# A minibinder against a helical bacteriophage protein

A glycine lies in one helix of the binding site, a spot without a side chain among leucine, cysteine and isoleucine neighbours. It belongs to the target, a bacteriophage protein from Enterobacteriaceae, possibly one domain of a longer chain.

Target sequence: MKGLDLERMTPEKIHGIGLECIRRAKAMEESGATKDAIRKNLLPVMQRMKQARHELQTAVDQMIDKTADLERRMEQMEKALDSMLSQDVDNGQ

Starting minibinder, 67 residues in three helices: MSLIESLEEYIEVLRKYFGDDPEVQGMIIFLELLIEAAKKRGGDDVTEEDLAKAYIEASIKFKEKFQ

Predicted starting complex, target first:
Amino acid sequence: MKGLDLERMTPEKIHGIGLECIRRAKAMEESGATKDAIRKNLLPVMQRMKQARHELQTAVDQMIDKTADLERRMEQMEKALDSMLSQDVDNGQ
Amino acid sequence: MSLIESLEEYIEVLRKYFGDDPEVQGMIIFLELLIEAAKKRGGDDVTEEDLAKAYIEASIKFKEKFQ
């Protein structure tokens, strides 16, 4: 993959990964597979969920940073408006 | 299978086969919080906002447990 497209984590994706994990585990249990064999089979599905959670972490961290930046910008705009109103009164314009 | 039933069963699989992995223990905390969110919505669905809130809260609880 030459460029990485970060897909937004959705509830459907998490649910689908979980359902696949359940399906694999149940099928192997019914076949009498050992616990170790089942763990090995489930590892790729577990890696998909770990990656999905990492993508969610990235998105959440970005939202937190964006919110803090917006709050700073709103404060700057309020101060600018206050200065303009005070300056207009002082100038008598 | 409802979202709540699916998540509960998934947690059981995680505990059974990966319960000793601290990262999986953190994942279970996250899933438990999603179950609570789904219950508040009547068990039908969760939103992307529910995911974000559950992740943040799970991260806090995980750090408290393992620090």
């Amino acid at each position: 993959m030459k460029g990485l497209d970060l897909e937004r984590m959705t509830p459907e994706k998490i649910h689908g990964i979980g359902l696949e994990c359940i399906r694999r585990a149940k099928a192997m249990e019914e076949s009498g597979a050992t616990k170790d064999a089942i763990r090995k089979n489930l590892l790729p599905v577990m890696q998909r969920m770990k990656q999905a959670r990492h993508e969610l972490q990235t998105a959440v961290d970005q939202m937190i940073d964006k919110t803090a930046d917006l709050e700073r910008r709103m404060e700057q705009m309020e101060k600018a408006l206050d200065s303009m109103l005070s300056q207009d009164v002082d100038n008598g314009q | 299978m409802s979202l709540i039933e699916s998540l509960e069963e998934y947690i059981e699989v995680l505990r059974k086969y990966f319960g000793d992995d601290p990262e999986v223990q953190g994942m279970i905390i996250f899933l438990e919080l999603l179950i609570e969110a789904a219950k508040k919505r009547g068990g039908d669905d969760v939103t992307e906002e529910d995911l974000a809130k559950a992740y943040i809260e799970a991260s806090i609880k995980f750090k408290e447990k393992f620090q």

All structures and mutation effects here come from a model that predicts and scores the interface, and none is measured. Each variant is built on the parent, the best design so far.

## Helix 3 and its neighbours

The first variant is Met27Phe/Leu51Phe/Tyr55Asp. In the starting binder, Met27 touches target Met49, Leu51 touches target Thr10, Pro11 and Leu56, and Tyr55 lies against target Leu56, Gln57 and Val60. Predicted affinity is about unchanged, so the parent stays. Phe27 keeps Met49, Phe51 trades Leu56 for target Met9 and Ile14, and Asp55 retains only Leu56. Gains and losses may cancel.

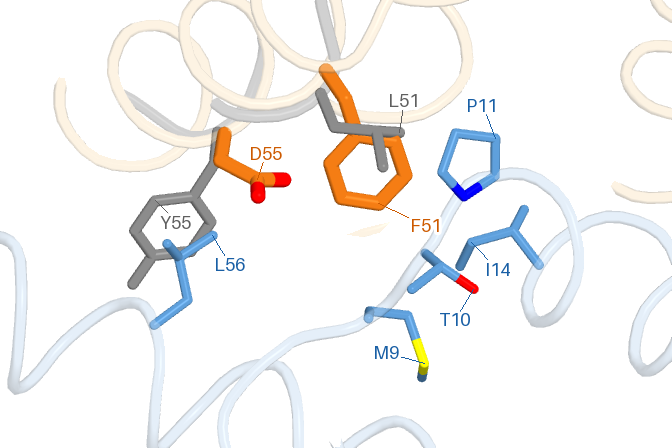
Leu51Phe and Tyr55Asp by target Met9, Thr10, Pro11, Ile14 and Leu56, with the old binder overlaid on the new pose (old side chains gray, new orange, target residues blue). Only one of the repeated predictions is pictured each time, with dashes for its possible hydrogen bonds; the discussion ignores those that don't recur across predictions.

Leu51Phe alone replaces the same leucine between target Thr10, Pro11 and Leu56. The variant is level with the parent by the score and is set aside. The ring reaches only Pro11, and binder Phe30 loses target Ile14 and Leu56, so the added bulk apparently buys no packing.

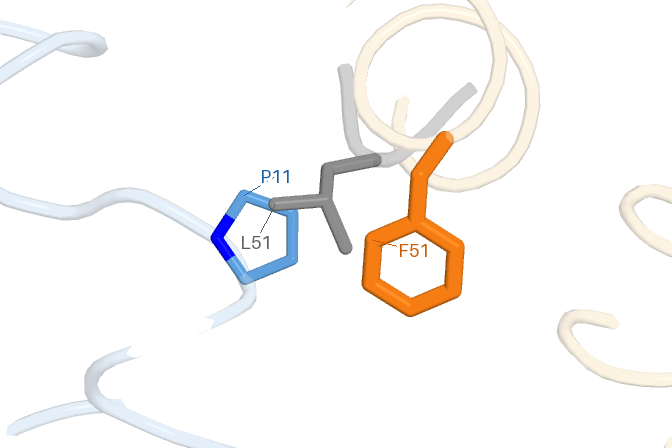
Leu51Phe beside target Pro11, with the old binder overlaid on the new pose.

Tyr10Ser/Glu23Asp/Tyr55Asn changes every helix. Tyr10 covers target Gly18, Cys21, Ile22 and Met49, Glu23 engages target Lys50 and Arg53, and Tyr55 rests on target Leu56, Gln57 and Val60. Predicted affinity increases, and this becomes the parent. Ser10 hydrogen-bonds to the Gly18 backbone, Asp23 keeps the Lys50 salt bridge, and Asn55 hydrogen-bonds to Arg53 and Gln57. Small polar groups may suit these sites better than rings, though no single mutation can be credited.

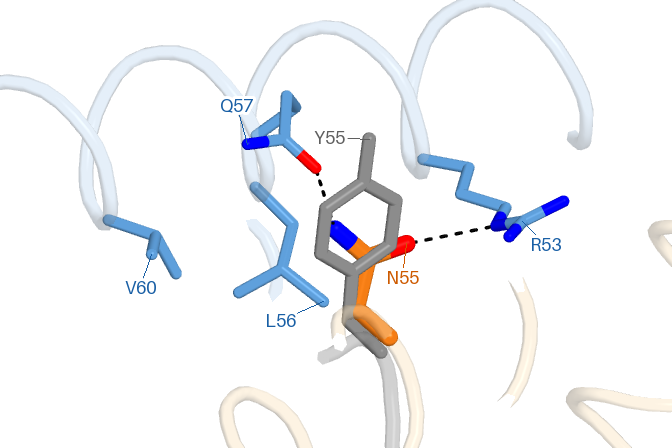
Tyr55Asn with target Arg53, Leu56, Gln57 and Val60.

Leu51Phe is applied to this parent, where the leucine nestles among target Met9, Thr10, Pro11, Ile14 and Leu56. It is predicted to weaken binding greatly. The ring keeps all those partners but Met9, while binder Ser10 and Ser59 lose hydrogen bonds to target Gly18 and Arg53. Enlarging an already well-packed residue may disturb distant contacts.

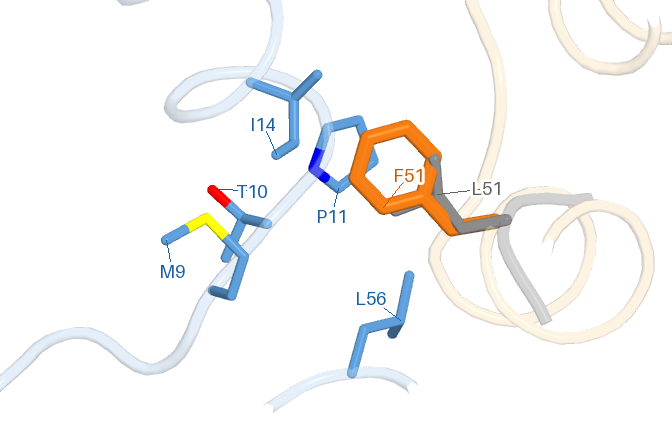
Leu51Phe among target Met9, Thr10, Pro11, Ile14 and Leu56.

Glu48Arg/Leu51Phe/Asn55Leu replaces that leucine along with Glu48, salt-bridged to target Arg8, and Asn55, hydrogen-bonded to target Arg53 and Gln57. Predicted affinity is far lower. Arg48 only grazes target Glu7, Phe51 touches target Met9 and Ile14, and Leu55 meets target Leu56 and Val60. New salt bridges elsewhere seemingly cannot offset the lost polar links and altered packing.

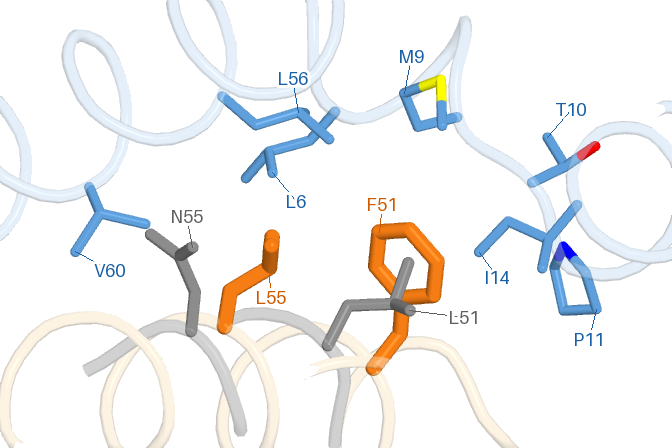
Leu51Phe and Asn55Leu with target residues including Met9, Ile14, Leu56 and Val60.

Thr47Ser trims a binder loop residue that just brushes target Pro11. By the model, binding is about as likely as before, and the parent stays. Ser47 has no stable partner, and nearby contacts come and go, consistent with a peripheral position.

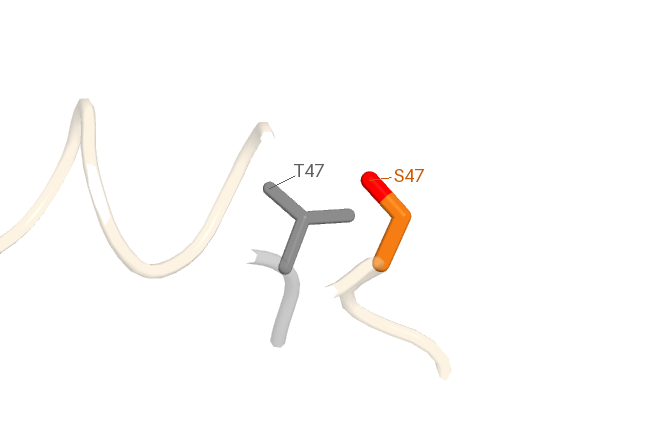
Thr47Ser, with the old binder overlaid on the new pose and no target residue near enough to draw.

## Helix 1 and the connecting loops

Glu9Pro replaces a glutamate that leans on target Ile22 and pairs with target Lys26. Predicted affinity decreases. Pro9 keeps Ile22 but cannot form the salt bridge. Proline also lacks the backbone amide hydrogen that a helix uses, so both charge and helix geometry may contribute.

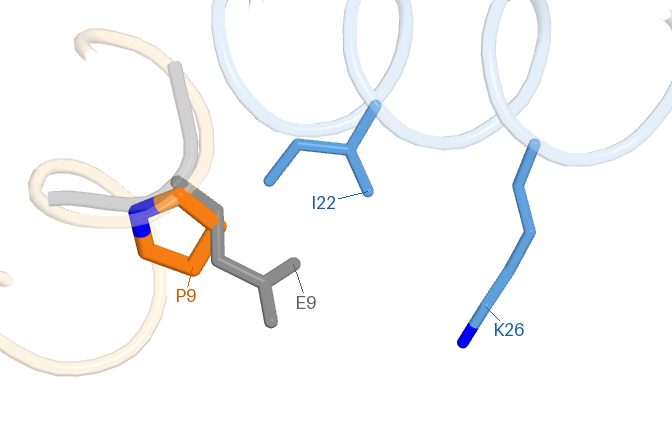
Glu9Pro with target Ile22 and Lys26.

In Phe18Tyr/Glu48Ile, the original Phe18 sits among target Arg39, Leu42, Leu43 and Met46, and Glu48 pairs with target Arg8. The variant is inferior by the score. Tyr18 hydrogen-bonds to the Arg39 backbone but leaves both leucines, and Ile48 makes only glancing contacts. The cost could come from a hydroxyl in a greasy patch, the missing salt bridge, or both.

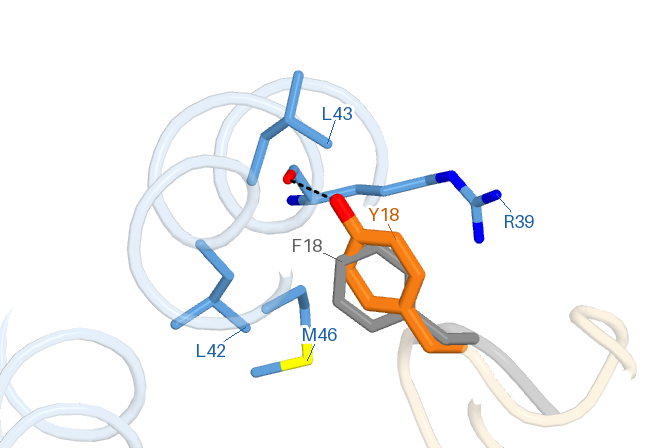
Phe18Tyr with target Arg39, Leu42, Leu43 and Met46.

Leu34Phe/Asp45Val alters a helix 2 leucine touching target Ile14 and a loop aspartate skimming target Pro11. The pair is predicted to weaken binding. Phe34 reaches both Pro11 and Ile14, Val45 finds no lasting partner, and binder Met1 and Met27 lose target Leu19 and Arg53. The ring may crowd its neighbours, or valine may suit the loop poorly.

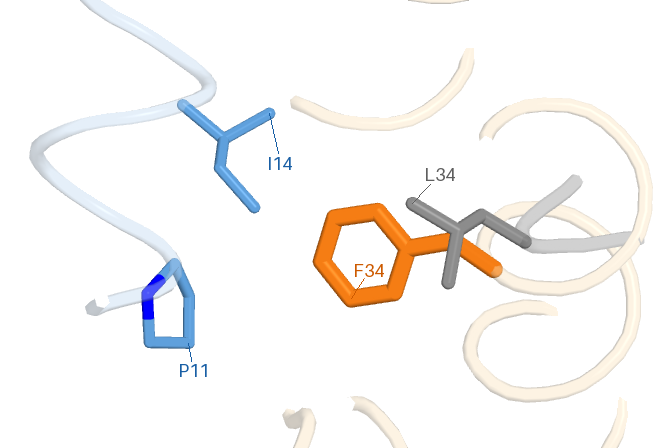
Leu34Phe with target Pro11 and Ile14.

Asp20Gln/Ala52Phe changes a loop aspartate paired with target Arg39 and a helix 3 alanine in faint contact with target Leu56 and Val60. Predicted affinity is higher, and both mutations are carried forward. Gln20 gives up the salt bridge, while Phe52 reaches target Leu6 and binder Ser59 and Phe62 gain target Val60 and Arg53. Helix 3 may be better seated, even though binder Glu48 loses target Arg8.

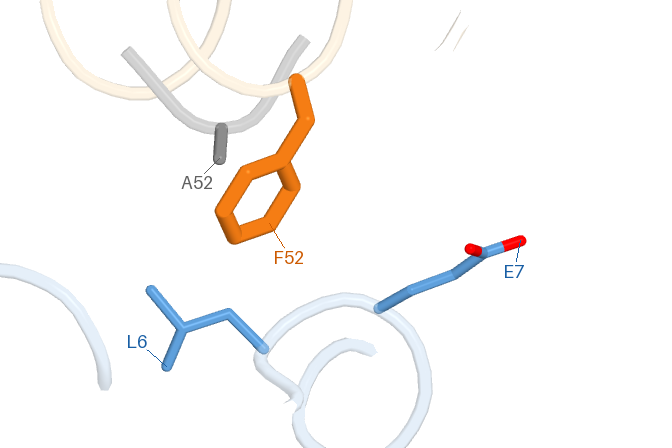
Ala52Phe by target Leu6 and Glu7, with the old binder overlaid on the new pose.

## The face around target Gly18 and Met49

Glu9Phe/Phe30Glu swaps two residue types: Glu9 pairs with target Lys26, and Phe30 lies against target Ile14, Arg53 and Leu56. By the model, this variant is far less likely to bind. It cannot be placed reliably, so its contacts are unknown. Burying a carboxylate near hydrophobic residues while removing a salt bridge is a plausible cause.

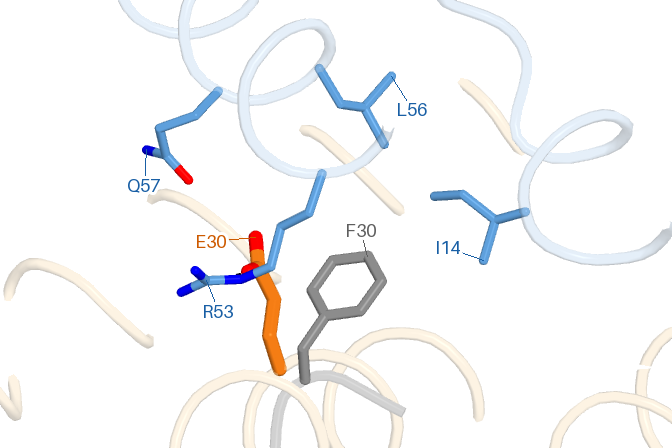
Phe30Glu with target Ile14, Arg53, Leu56 and Gln57.

Ser10Phe/Asp23Glu/Phe52Ala replaces the partners of target Gly18, Lys50 and Leu6, respectively. Predicted affinity decreases sharply. Phe10 covers the patch that tyrosine once did, without serine's hydrogen bond. Glu23 keeps the salt bridge, and Ala52 touches target Pro11 instead of Leu6. The changes at binder positions 10 and 52 are the likelier causes.

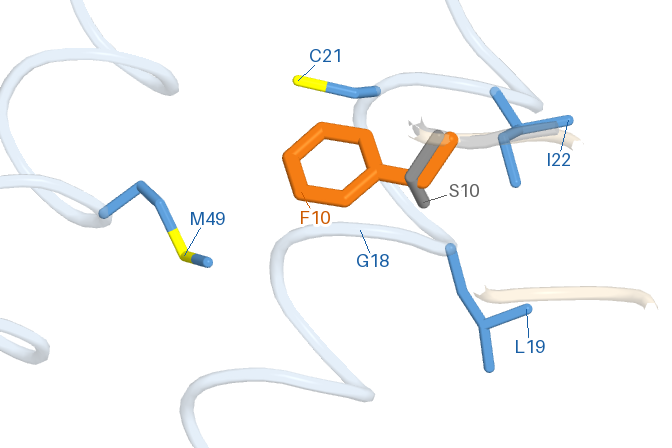
Ser10Phe with target Gly18, Leu19, Cys21, Ile22 and Met49.

Glu9Met/Ser10Ala changes the side chains that bond to target Lys26 and the Gly18 backbone. The result is far inferior by the score. Met9 lies along target Ile22 and Lys26, and Ala10 touches target Gly18 and Ile22, but both polar bonds are gone. Nonpolar contact appears a poor substitute, even when position 10 stays small.

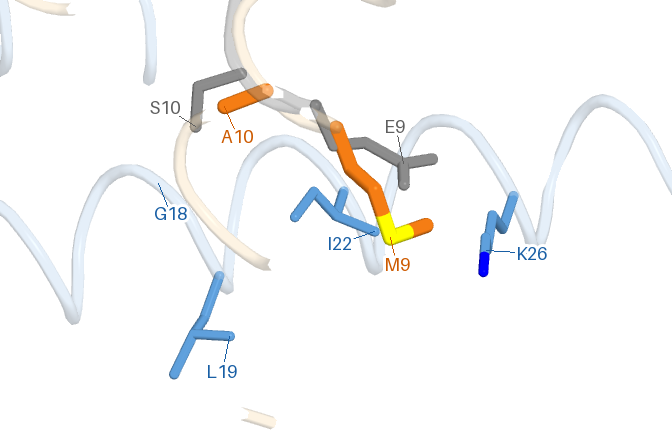
Glu9Met and Ser10Ala with target Gly18, Leu19, Ile22 and Lys26.

Met27Phe/Phe62Tyr alters a methionine spanning target Met49, Lys50 and Arg53, and a phenylalanine that also touches Arg53. Predicted affinity is much lower. The binder shifts, Phe27 loses Lys50, Tyr62 has no stable contact, and binder Lys63 parts from target Asp61. Flexible methionine may fit this parent better, but Phe27 appeared earlier in a neutral variant, so the cause is uncertain.

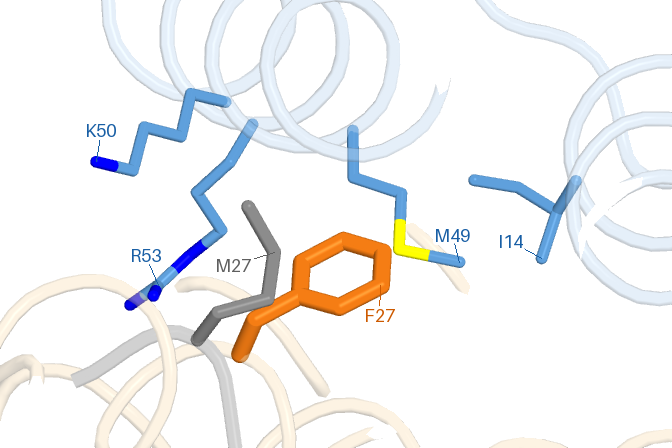
Met27Phe with target Ile14, Met49, Lys50 and Arg53.

In Ser10Leu/Leu33Ile/Glu48Arg, the old Ser10 bonds to target Gly18, Leu33 has no regular partner, and Glu48 pairs with target Lys13 while lying near target Glu7. The combination is predicted to weaken binding. The binder moves, Leu10 covers target Gly18, Cys21, Ile22 and Met49, and Ile33 stays unengaged. Arg48 touches target Arg8 and hydrogen-bonds to the target Met9 backbone. Losing serine's hydrogen bond may outweigh these additions.

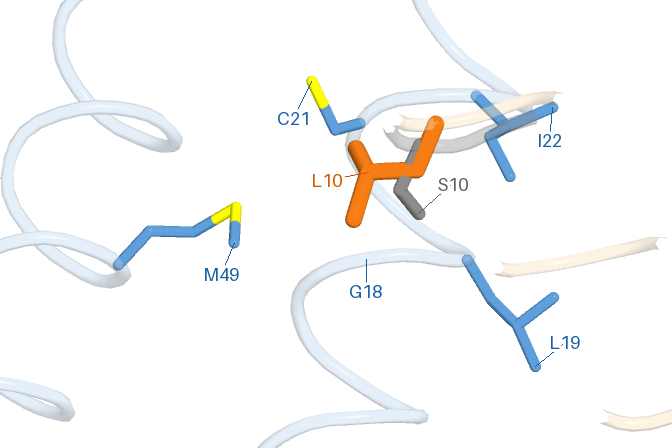
Ser10Leu with target Gly18, Leu19, Cys21, Ile22 and Met49.

## The patch around target Pro11

Glu9Asp/Leu51Tyr/Phe52His replaces the partner of target Ile22 and Lys26, a leucine now only grazing target His15, and the ring on target Leu6. Predicted affinity decreases steeply. Asp9 keeps the salt bridge but loses Ile22. Tyr51 touches target Pro11 and Glu12 and hydrogen-bonds to His15, while His52 exchanges Leu6 for Pro11. Binder Ser10 also loses its bond to target Gly18, so several losses may add up.

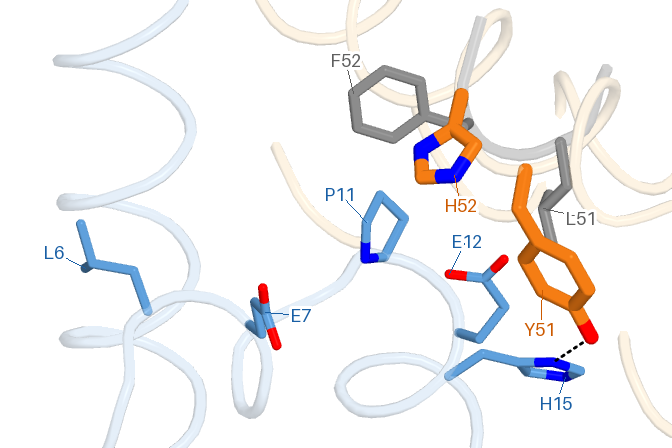
Leu51Tyr and Phe52His with target Leu6, Glu7, Pro11, Glu12 and His15.

Leu51Phe alone replaces that same leucine at the edge of target His15. It is predicted to strengthen binding and is kept. Phe51 settles among target Thr10, Pro11, Ile14 and Leu56, binder Met1 gains target His15, Leu19 and Ile22, and Ser10 keeps its hydrogen bond. The ring probably fills space that leucine occupied in earlier parents but has vacated in this one.

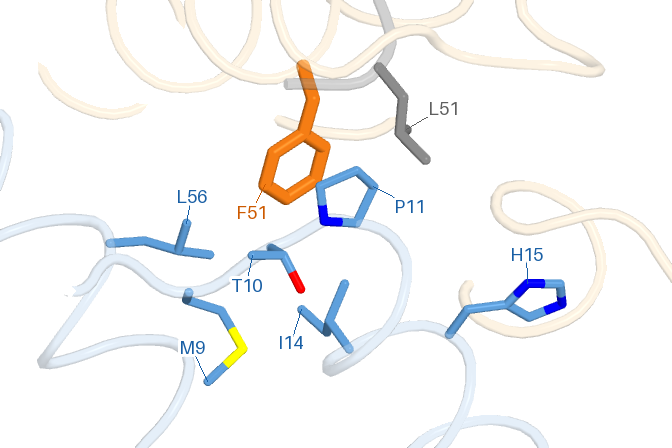
Leu51Phe with target Met9, Thr10, Pro11, Ile14, His15 and Leu56.

## The whole interface

The best design carries Tyr10Ser/Asp20Gln/Glu23Asp/Leu51Phe/Ala52Phe/Tyr55Asn. Its predicted affinity is far higher than that of the starting design, and its interface is modelled with confidence.

Final sequence: MSLIESLEESIEVLRKYFGQDPDVQGMIIFLELLIEAAKKRGGDDVTEEDFFKANIEASIKFKEKFQ

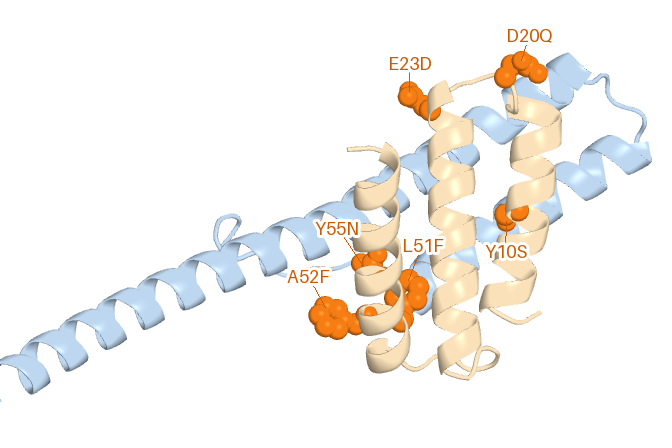
The final complex, with the target pale blue, the binder pale orange and side chains that differ from the start as orange spheres.

On binder helix 1, the predictions favor serine at position 10, where a short hydroxyl side chain can reach the backbone of target Gly18, although this position was never changed alone. Glu9 supplies both a charge for target Lys26 and the length to touch target Ile22. Binder Tyr17 and Phe18 cover the hydrophobic stretch from target Ile38 to Met46.

On helix 2, they favor an acid at position 23 for target Lys50, with hydrophobic Met27 and Phe30 along target Met49, Arg53 and Leu56. On helix 3, they favor a compact asparagine at 55 and phenylalanines at 51 and 52. Context matters here: Phe51 is neutral or harmful in earlier parents and helps only once Gln20 and Phe52 are present.

The predictions argue against proline at binder position 9. With less certainty, because these mutations came in groups, they also disfavor nonpolar replacements at 9 and 10, a charge at 30, and tyrosine at 18, 51 or 62. Extra bulk is favored where it fills an open hydrophobic patch and leaves the bonds to target Gly18 and Lys26 intact.